# Designing a nanobody against a Rhodospirillales aldolase

The target is an aldolase from Rhodospirillales, possibly a single domain of it: MTDAFREIEKSHEAKFKLDEERQFKAQSRCNRRLGAWAAERMGLAGSKAGDYAQALVLYNLDHPEPHAVIAKIESDFAAAGVQVGEREIIAHCERFRAEALEELLSVYPDPLDADHMQIGG

The starting nanobody, numbered sequentially along its chain like the target, is: QVQLVESGGGSVQAGGSLRLSCAASGNINSNTALGWFRQAPGKEREGVAALSIGNGRTYYADSVKGRFTVSLDNAKNTVYLQMNSLKPEDTALYYCAAGLGFPLRDNPDVEDYVYWGQGTQVTVSA

A model of the two together, with the target as the first chain:
């Protein structure tokens, strides 16, 4: 009984720490890929596209509220004459985030959630 | 919120040595990986060496193993790259970079590094 509870606590702490780490990394990957996509739509290429993607990553670190990155891209699109609305930008953001999380699960697997808790020990 | 300033680049003859420094300021913690990347003209930026602050784990590209050493001075938040037995193919712009959110894994990827220095040039003549 006591050993099983200790293993559950260790598993929950490890899962929480790993999940937090994955979320940090997933957000950075998402913003970089979203920025690359946005740069392509604005006709940027080469180093200019990379510079835009990098700037978007840094923008999100300074403006962590959920809609800030979307609003920035929408504004940049308007300035560049790109006809892409908020709904489409959000759809790409959601796809890139989901892809990044899936990739991170393959490197940092998280076998535990509430429905699949394992009692060891 | 992390700023990185590289120094120590220069020109040397093949077989020589250089020591690069990267002063890091801002929010550095145990989940920070500090690394060195390089980019030769017309080539993609590639990882050279990296160090995880939290566990001290290091990574070296195969092309530099045994010749380069990465180290950290915690008191100064400064990462160093000691480059020995330099070859002409080591000529590149060397960047210091910081990755946040988790400890270094074996294969540093440019995509995971969020803060970048401006770079310092290393030129190795034959």
């Amino acid at each position: 009984m006591t050993d099983a509870f200790r293993e559950i606590e260790k598993s929950h702490e490890a899962k929480f720490k790993l999940d937090e780490e994955r979320q940090f990394k997933a957000q950075s990957r998402c913003n970089r890929r979203l920025g690359a996509w946005a740069a392509e739509r604005m006709g940027l290429a080469g180093s200019k596209a990379g510079d835009y993607a990098q700037a978007l990553v840094l923008y999100n670190l300074d403006h962590p509220e959920p809609h800030a990155v979307i609003a920035k891209i929408e504004s940049d699109f308007a300035a560049a004459g790109v006809q892409v609305g908020e709904r489409e930008i959000i759809a790409h953001c959601e796809r890139f985030r989901a892809e990044a999380l899936e990739e991170l699960l393959s490197v940092y697997p998280d076998p535990l959630d509430a429905d699949h808790m394992q009692i060891g020990g | 919120q992390v700023q990185l300033v590289e120094s120590g680049g220069g020109s040397v003859q093949a077989g020589g040595s250089l020591r690069l420094s990267c002063a890091a300021s801002g929010n550095i913690n145990s989940n920070t990986a500090l690394g060195w990347f390089r980019q030769a003209p017309g080539k993609e930026r590639e990882g050279v060496a990296a160090l995880s602050i939290g566990n001290g784990r290091t990574y070296y590209a195969d092309s530099v193993k045994g010749r380069f050493t990465v180290s950290l001075d915690n008191a100064k938040n400064t990462v160093y790259l000691q480059m020995n037995s330099l070859k002409p193919e080591d000529t590149a712009l060397y960047y210091c970079a910081a990755g946040l959110g988790f400890p270094l894994r074996d294969n540093p990827d440019v995509e995971d590094y969020v803060y970048w220095g401006q770079g310092t040039q290393v030129t190795v003549s034959a």

All structures and binding outcomes described here are computer predictions, and none has been measured.

## CDR3 and the target's basic patch

What happens when R105H, E111D and V114L are made together in the binder's CDR3 loop? The mutant ranks lower than the starting design, which remains the reference, the best design so far.

In the reference, binder E111 forms a salt bridge with target R33, V114 rests against target V57 and L61, and R105 lies against target Y108. The mutant cannot be placed reliably on the target. A shorter acid might fall short of R33, and leucine might crowd the valine's site, but the three effects cannot be separated.

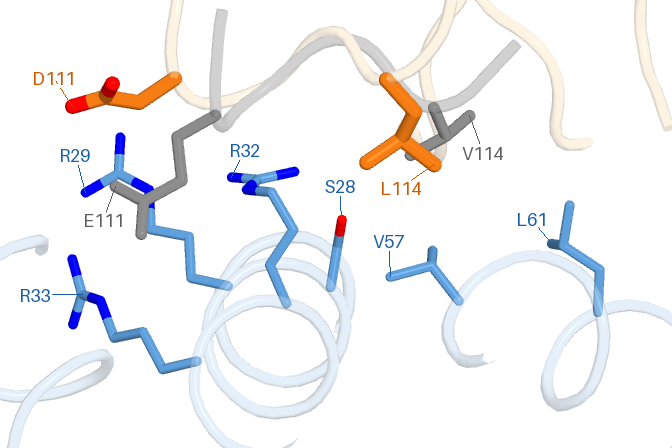
V114L and E111D are shown near target R29, R33, V57 and L61, with old side chains in gray, new ones in orange and target residues in blue. In every panel, a dashed line is a polar contact in that particular model; a bond that most other predictions lack is treated as absent in the text.

How does the binder fare with G101P, E111A and Y115S? Predicted binding is reduced, and the reference stays.

Binder G101 only grazes target E21 and F24, though proline would restrict the backbone there. Alanine cannot keep E111's salt bridge, and serine lacks the ring that Y115 lays against target L58 and L61. No dependable complex emerges, and any of these changes could be responsible.

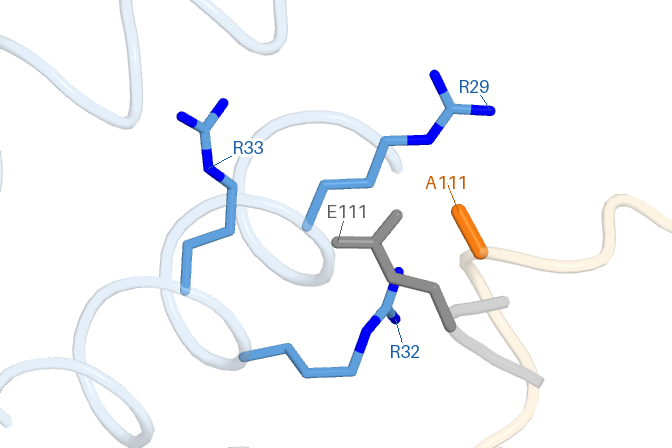
E111A is shown with target R29, R32 and R33.

What about F102M, P103T and E111Q? This mutant ranks higher and becomes the reference.

Binder P103 only brushed target E21, whereas T103 hydrogen bonds to it through both backbone and side chain. Threonine offers a backbone NH and a hydroxyl, and proline has neither. Binder Q111 trades the salt bridge with target R33 for a hydrogen bond and adds a backbone bond to S28. M102 keeps the phenylalanine's contact with target K25 but loses E21 and Y108. The new bonds to E21 are a plausible source of the gain, although this mutant alone cannot establish that.

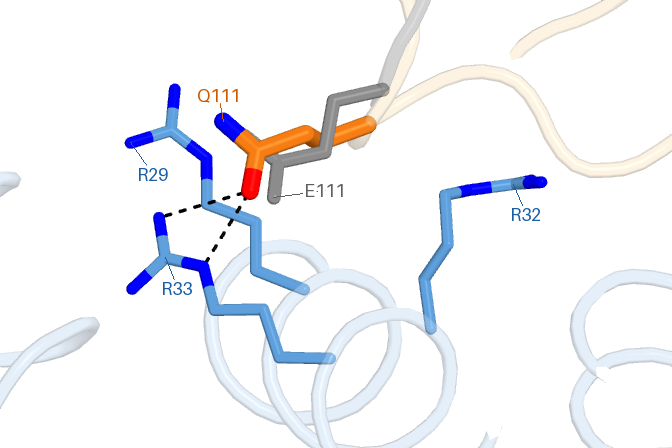
E111Q is shown beside target R29, R32 and R33.

What does D112E do on its own? It is predicted to diminish binding sharply, and is not kept.

Binder D112 sits against target K25 and forms salt bridges with both K25 and R29, which lie a helical turn apart. With glutamate, the model finds no convincing way to dock the binder. The charge is the same, so the extra methylene probably puts the carboxylate out of position between its two partners.

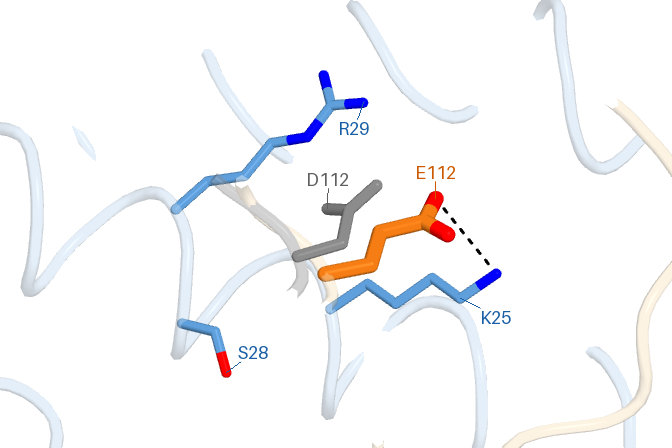
D112E is shown with target K25, S28 and R29.

What follows from M102F and Q111E, which restore two starting residues? The mutant is superior by the score and takes over as the reference.

Binder E111 regains the salt bridge with target R33, keeps the backbone bond to S28, and lies against R29 and R32. An acid is a natural partner for this cluster of arginines. F102 now contacts target K17 and makes a backbone hydrogen bond to E21, where M102 leaned on K25. The two reversions share this result. However, the new reference differs from the start only by P103T, so that replacement by itself is predicted to boost binding.

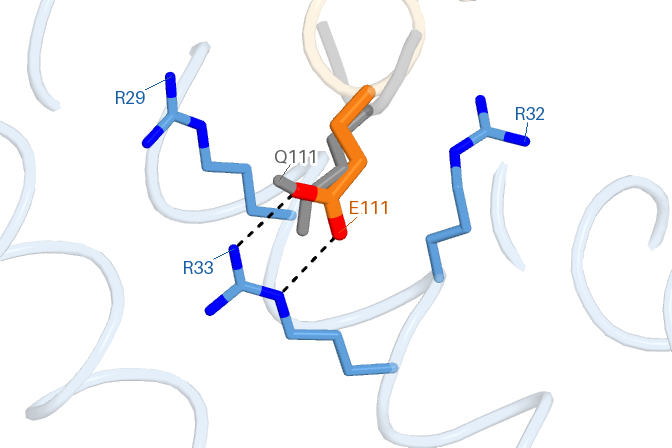
Q111E is shown among target R29, R32 and R33.

## CDR3 beside target E21 and the hydrophobic patch

Does it matter if a leucine becomes its isomer, as in L104I? Predicted binding is improved, and I104 joins the reference.

Binder L104 makes only glancing contact with target E21, and I104 has no consistent contact at all. Its neighbor R105, however, gains a salt bridge with E21. Isoleucine branches closer to the backbone, which may favor a loop shape that brings the arginine to the acid.

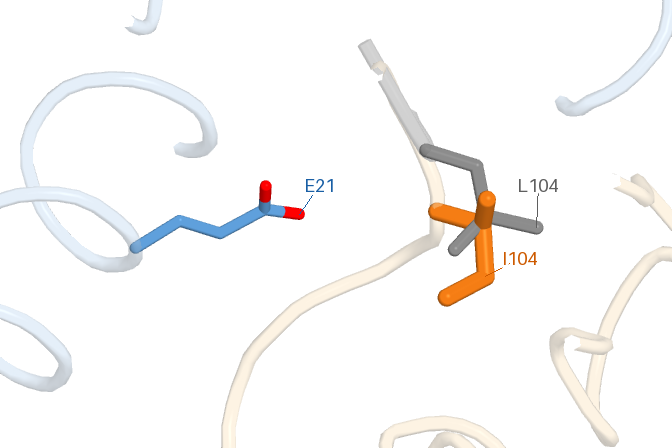
L104I is shown near target E21.

How does the aromatic replacement V114F perform? It ranks far lower, leaving the reference as it is.

Binder V114 makes a backbone hydrogen bond to target Q54 and nestles against V57 and L61. The mutant yields no trustworthy complex. Phenylalanine is also hydrophobic, so the likely difficulty is fitting its bulk into a site that accommodates valine.

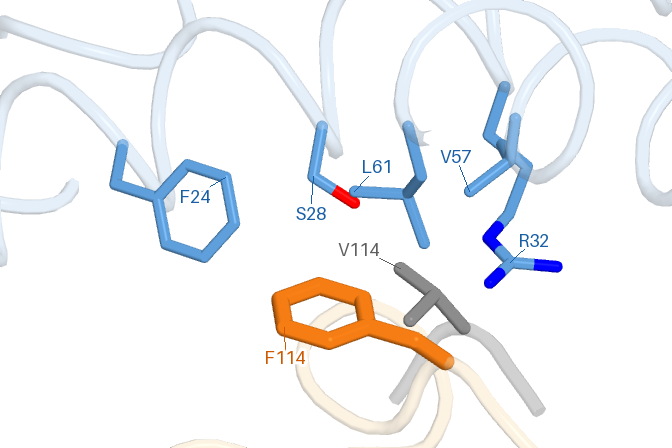
V114F is shown with target F24, S28, R32, V57 and L61.

And what of Y113V, one position earlier? Predicted binding falls steeply, so the tyrosine stays.

Both residues make the same backbone hydrogen bond to target R32, and the differences appear elsewhere. Binder R105 loses contact with target L18, V114 leaves V57, and E111's backbone bond moves from S28 to R32. The tyrosine ring may support the CDR3 conformation that presents these other residues.

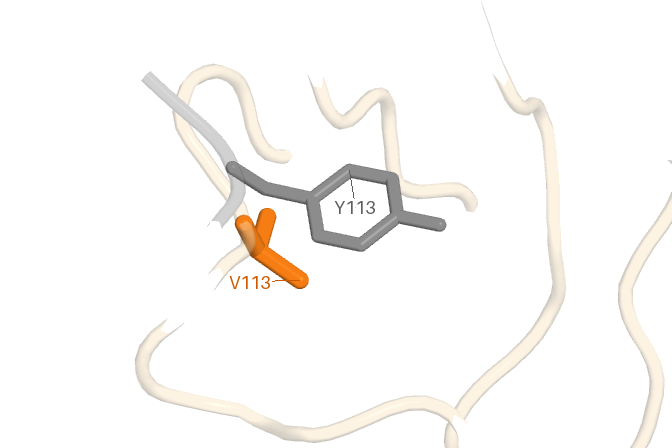
Y113V is shown, with no target residue close enough to be drawn.

What if N107L accompanies D112E? The pair is greatly inferior by the score and is dropped.

Binder N107 has no lasting contact with the target, while D112 holds the salt bridges to target K25 and R29. The binder's placement becomes uncertain, as it did with D112E alone. That replacement could account for the loss, so little can be concluded about leucine at 107.

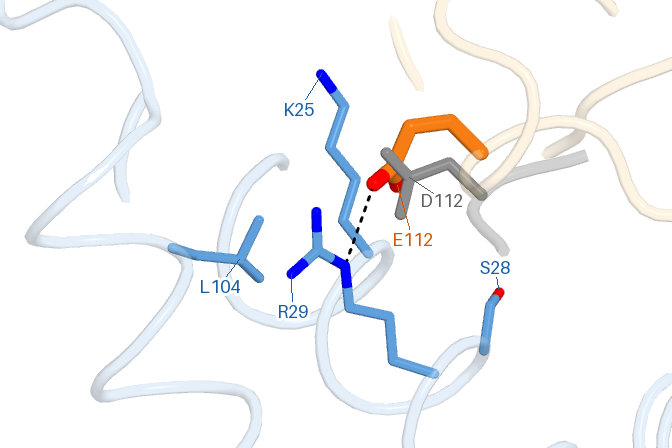
D112E is shown with target K25, S28, R29 and L104.

## CDR2 and the CDR3 contacts

Where does the combination of R57S in CDR2 with T103S and V114F land? It ranks lower, and the reference is retained.

Binder position 57 makes no regular target contact with either residue. S103 merely skims target L18 and E21, losing both of threonine's hydrogen bonds even though serine also has a hydroxyl. F114 keeps the backbone bond to target Q54 and touches F24 and S28 as well as V57 and L61. The binder settles differently, however: L100 leaves target L61, and F102 exchanges its packing against E21 and K25 for contact with K17 and a backbone bond to E21. The ring's additional contacts do not appear to offset the disruption, though no single replacement can be blamed.

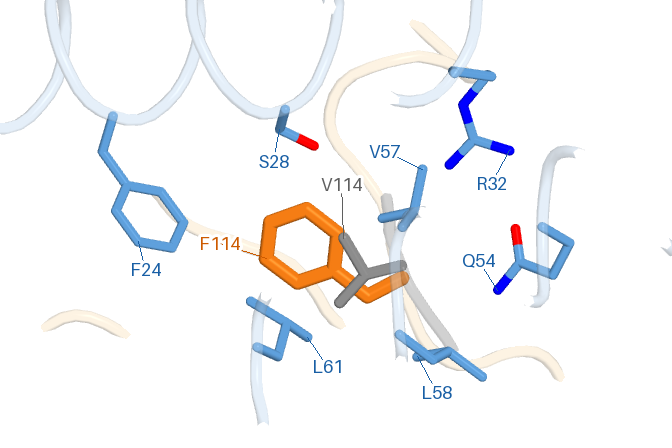
V114F is shown amid target F24, S28, R32, Q54, V57, L58 and L61.

What does R57S do by itself? It is predicted to boost binding, and this mutant becomes the reference.

Neither arginine nor serine holds a stable contact with the target, so the contacts do not explain the gain. The result does suggest that the preceding mutant's loss came from its CDR3 replacements.

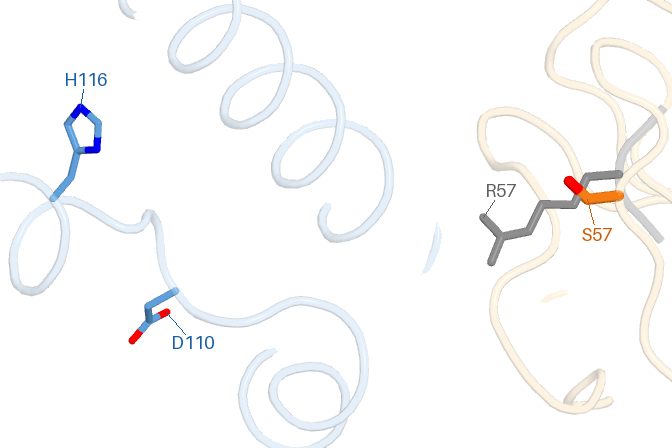
R57S is shown with target D110 and H116.

How does the interface respond to the charge reversal D112K? The mutant ranks much lower and is set aside.

Lysine removes the acid that pairs with target K25 and R29 and puts a positive charge beside them. Repulsion is a reasonable explanation for the lack of a credible complex. Taken with D112E, this suggests that the position needs both negative charge and a short reach.

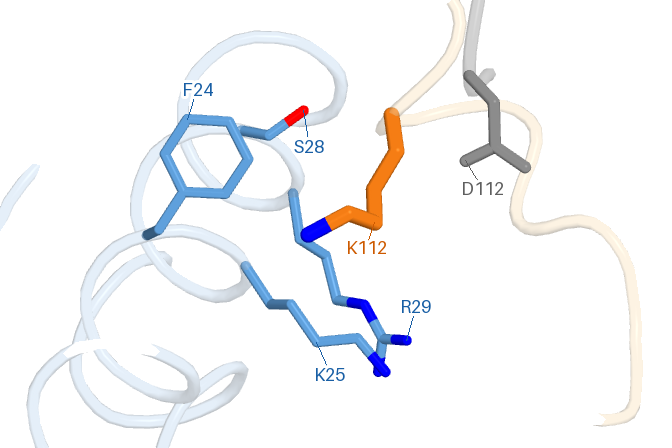
D112K is shown with target F24, K25, S28 and R29.

What comes of combining V110P, D112E and V114F? Predicted binding is greatly reduced, and none of the three is carried forward.

Binder V110 has only a marginal contact with target R32. The other replacements alter the salt-bridging aspartate and the valine against target V57 and L61, and the model cannot settle on a docking arrangement. Each of those two has already caused a large drop alone, so proline's own effect is unknown.

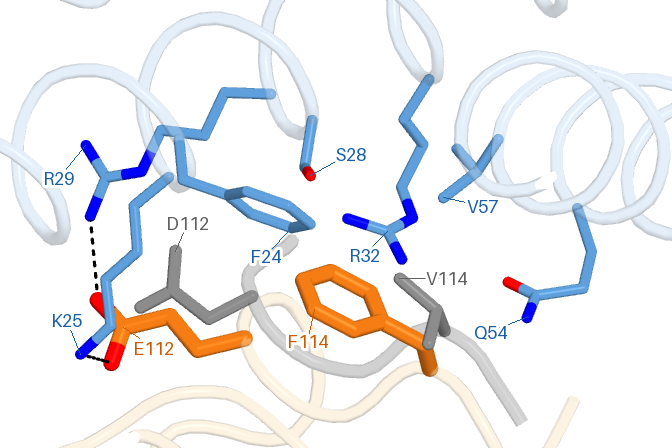
V114F and D112E are shown with target F24, K25, S28, R29, R32, Q54 and V57.

How does V114F behave alone, now that the reference carries S57? It is again far inferior by the score, and valine is kept.

This time a complex is modelled, with the binder displaced. F114 retains contact with target V57 but loses L61 and the backbone bond to Q54. Binder L100 moves from target L61 to F24, F102 leaves K25, and T103 loses its side-chain bond to E21. The large ring seems to be accommodated only by unsettling contacts along the loop.

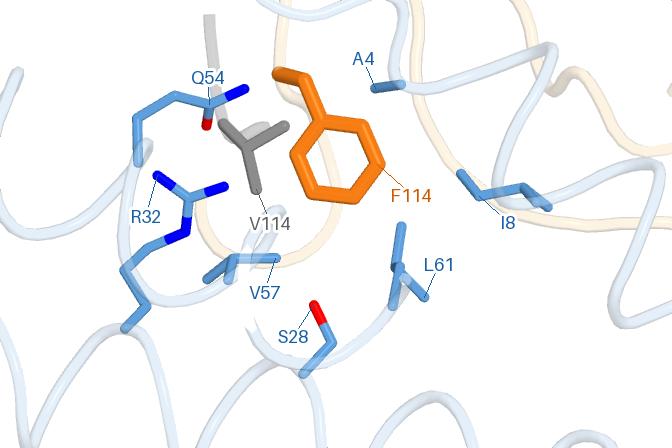
V114F is shown with target A4, I8, S28, R32, Q54, V57 and L61.

And how does D112E fare alone in this same reference? It is predicted to diminish binding severely, so aspartate remains.

Once more, no reliable complex replaces the one in which binder D112 bridges target K25 and R29. The intervening changes have not made the longer acid acceptable, which supports the inference that this site has strict geometry.

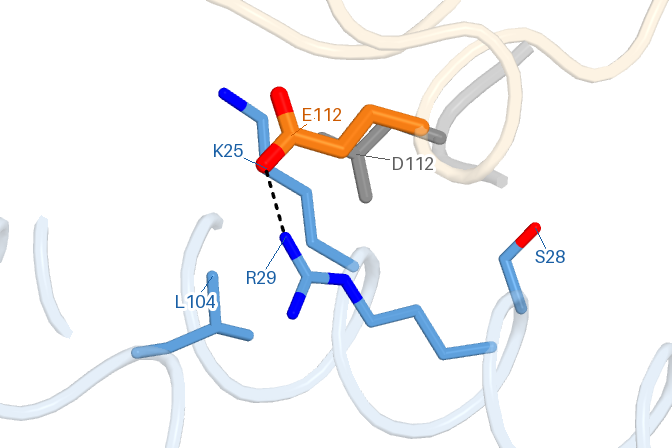
D112E is shown beside target K25, S28, R29 and L104.

## The complex as a whole

The best design carries R57S, P103T and L104I, ranks far higher than the start, and has a confidently predicted interface. Its sequence is: QVQLVESGGGSVQAGGSLRLSCAASGNINSNTALGWFRQAPGKEREGVAALSIGNGSTYYADSVKGRFTVSLDNAKNTVYLQMNSLKPEDTALYYCAAGLGFTIRDNPDVEDYVYWGQGTQVTVSA

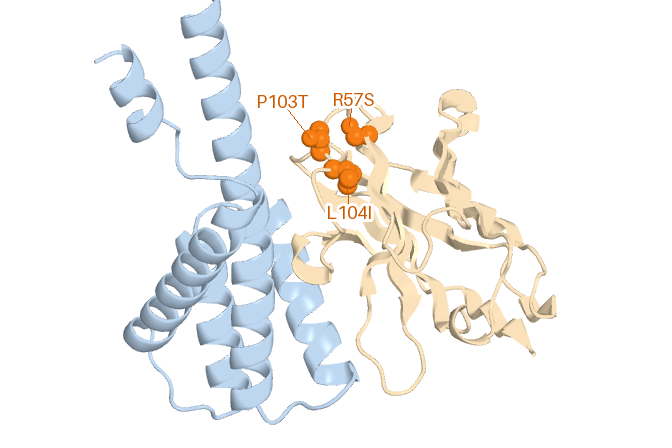
The whole final complex is shown with the target in pale blue, the binder in pale orange and the side chains that differ from the start as orange spheres.

The predictions favor a binder whose CDR3 meets three parts of the target's largely helical surface. The basic patch of target K25, R29 and R33 calls for acids: aspartate at binder 112 and glutamate at 111, with D109 also pairing with R29. Target E21 is best met by hydrogen-bond donors and a positive charge, supplied by binder T103 and R105, with F102 packed alongside. The hydrophobic patch of target V57, L58 and L61 suits a compact valine at binder 114, flanked by L100 and Y115. Binder N31 in CDR1 adds a hydrogen bond to target K17.

The predictions also favor tyrosine at binder 113 and isoleucine at 104, perhaps for loop shape, and serine at 57 for reasons the contacts do not reveal. They argue against lengthening D112 or reversing its charge, putting phenylalanine at 114, shrinking Y113 to valine, or returning to proline at 103.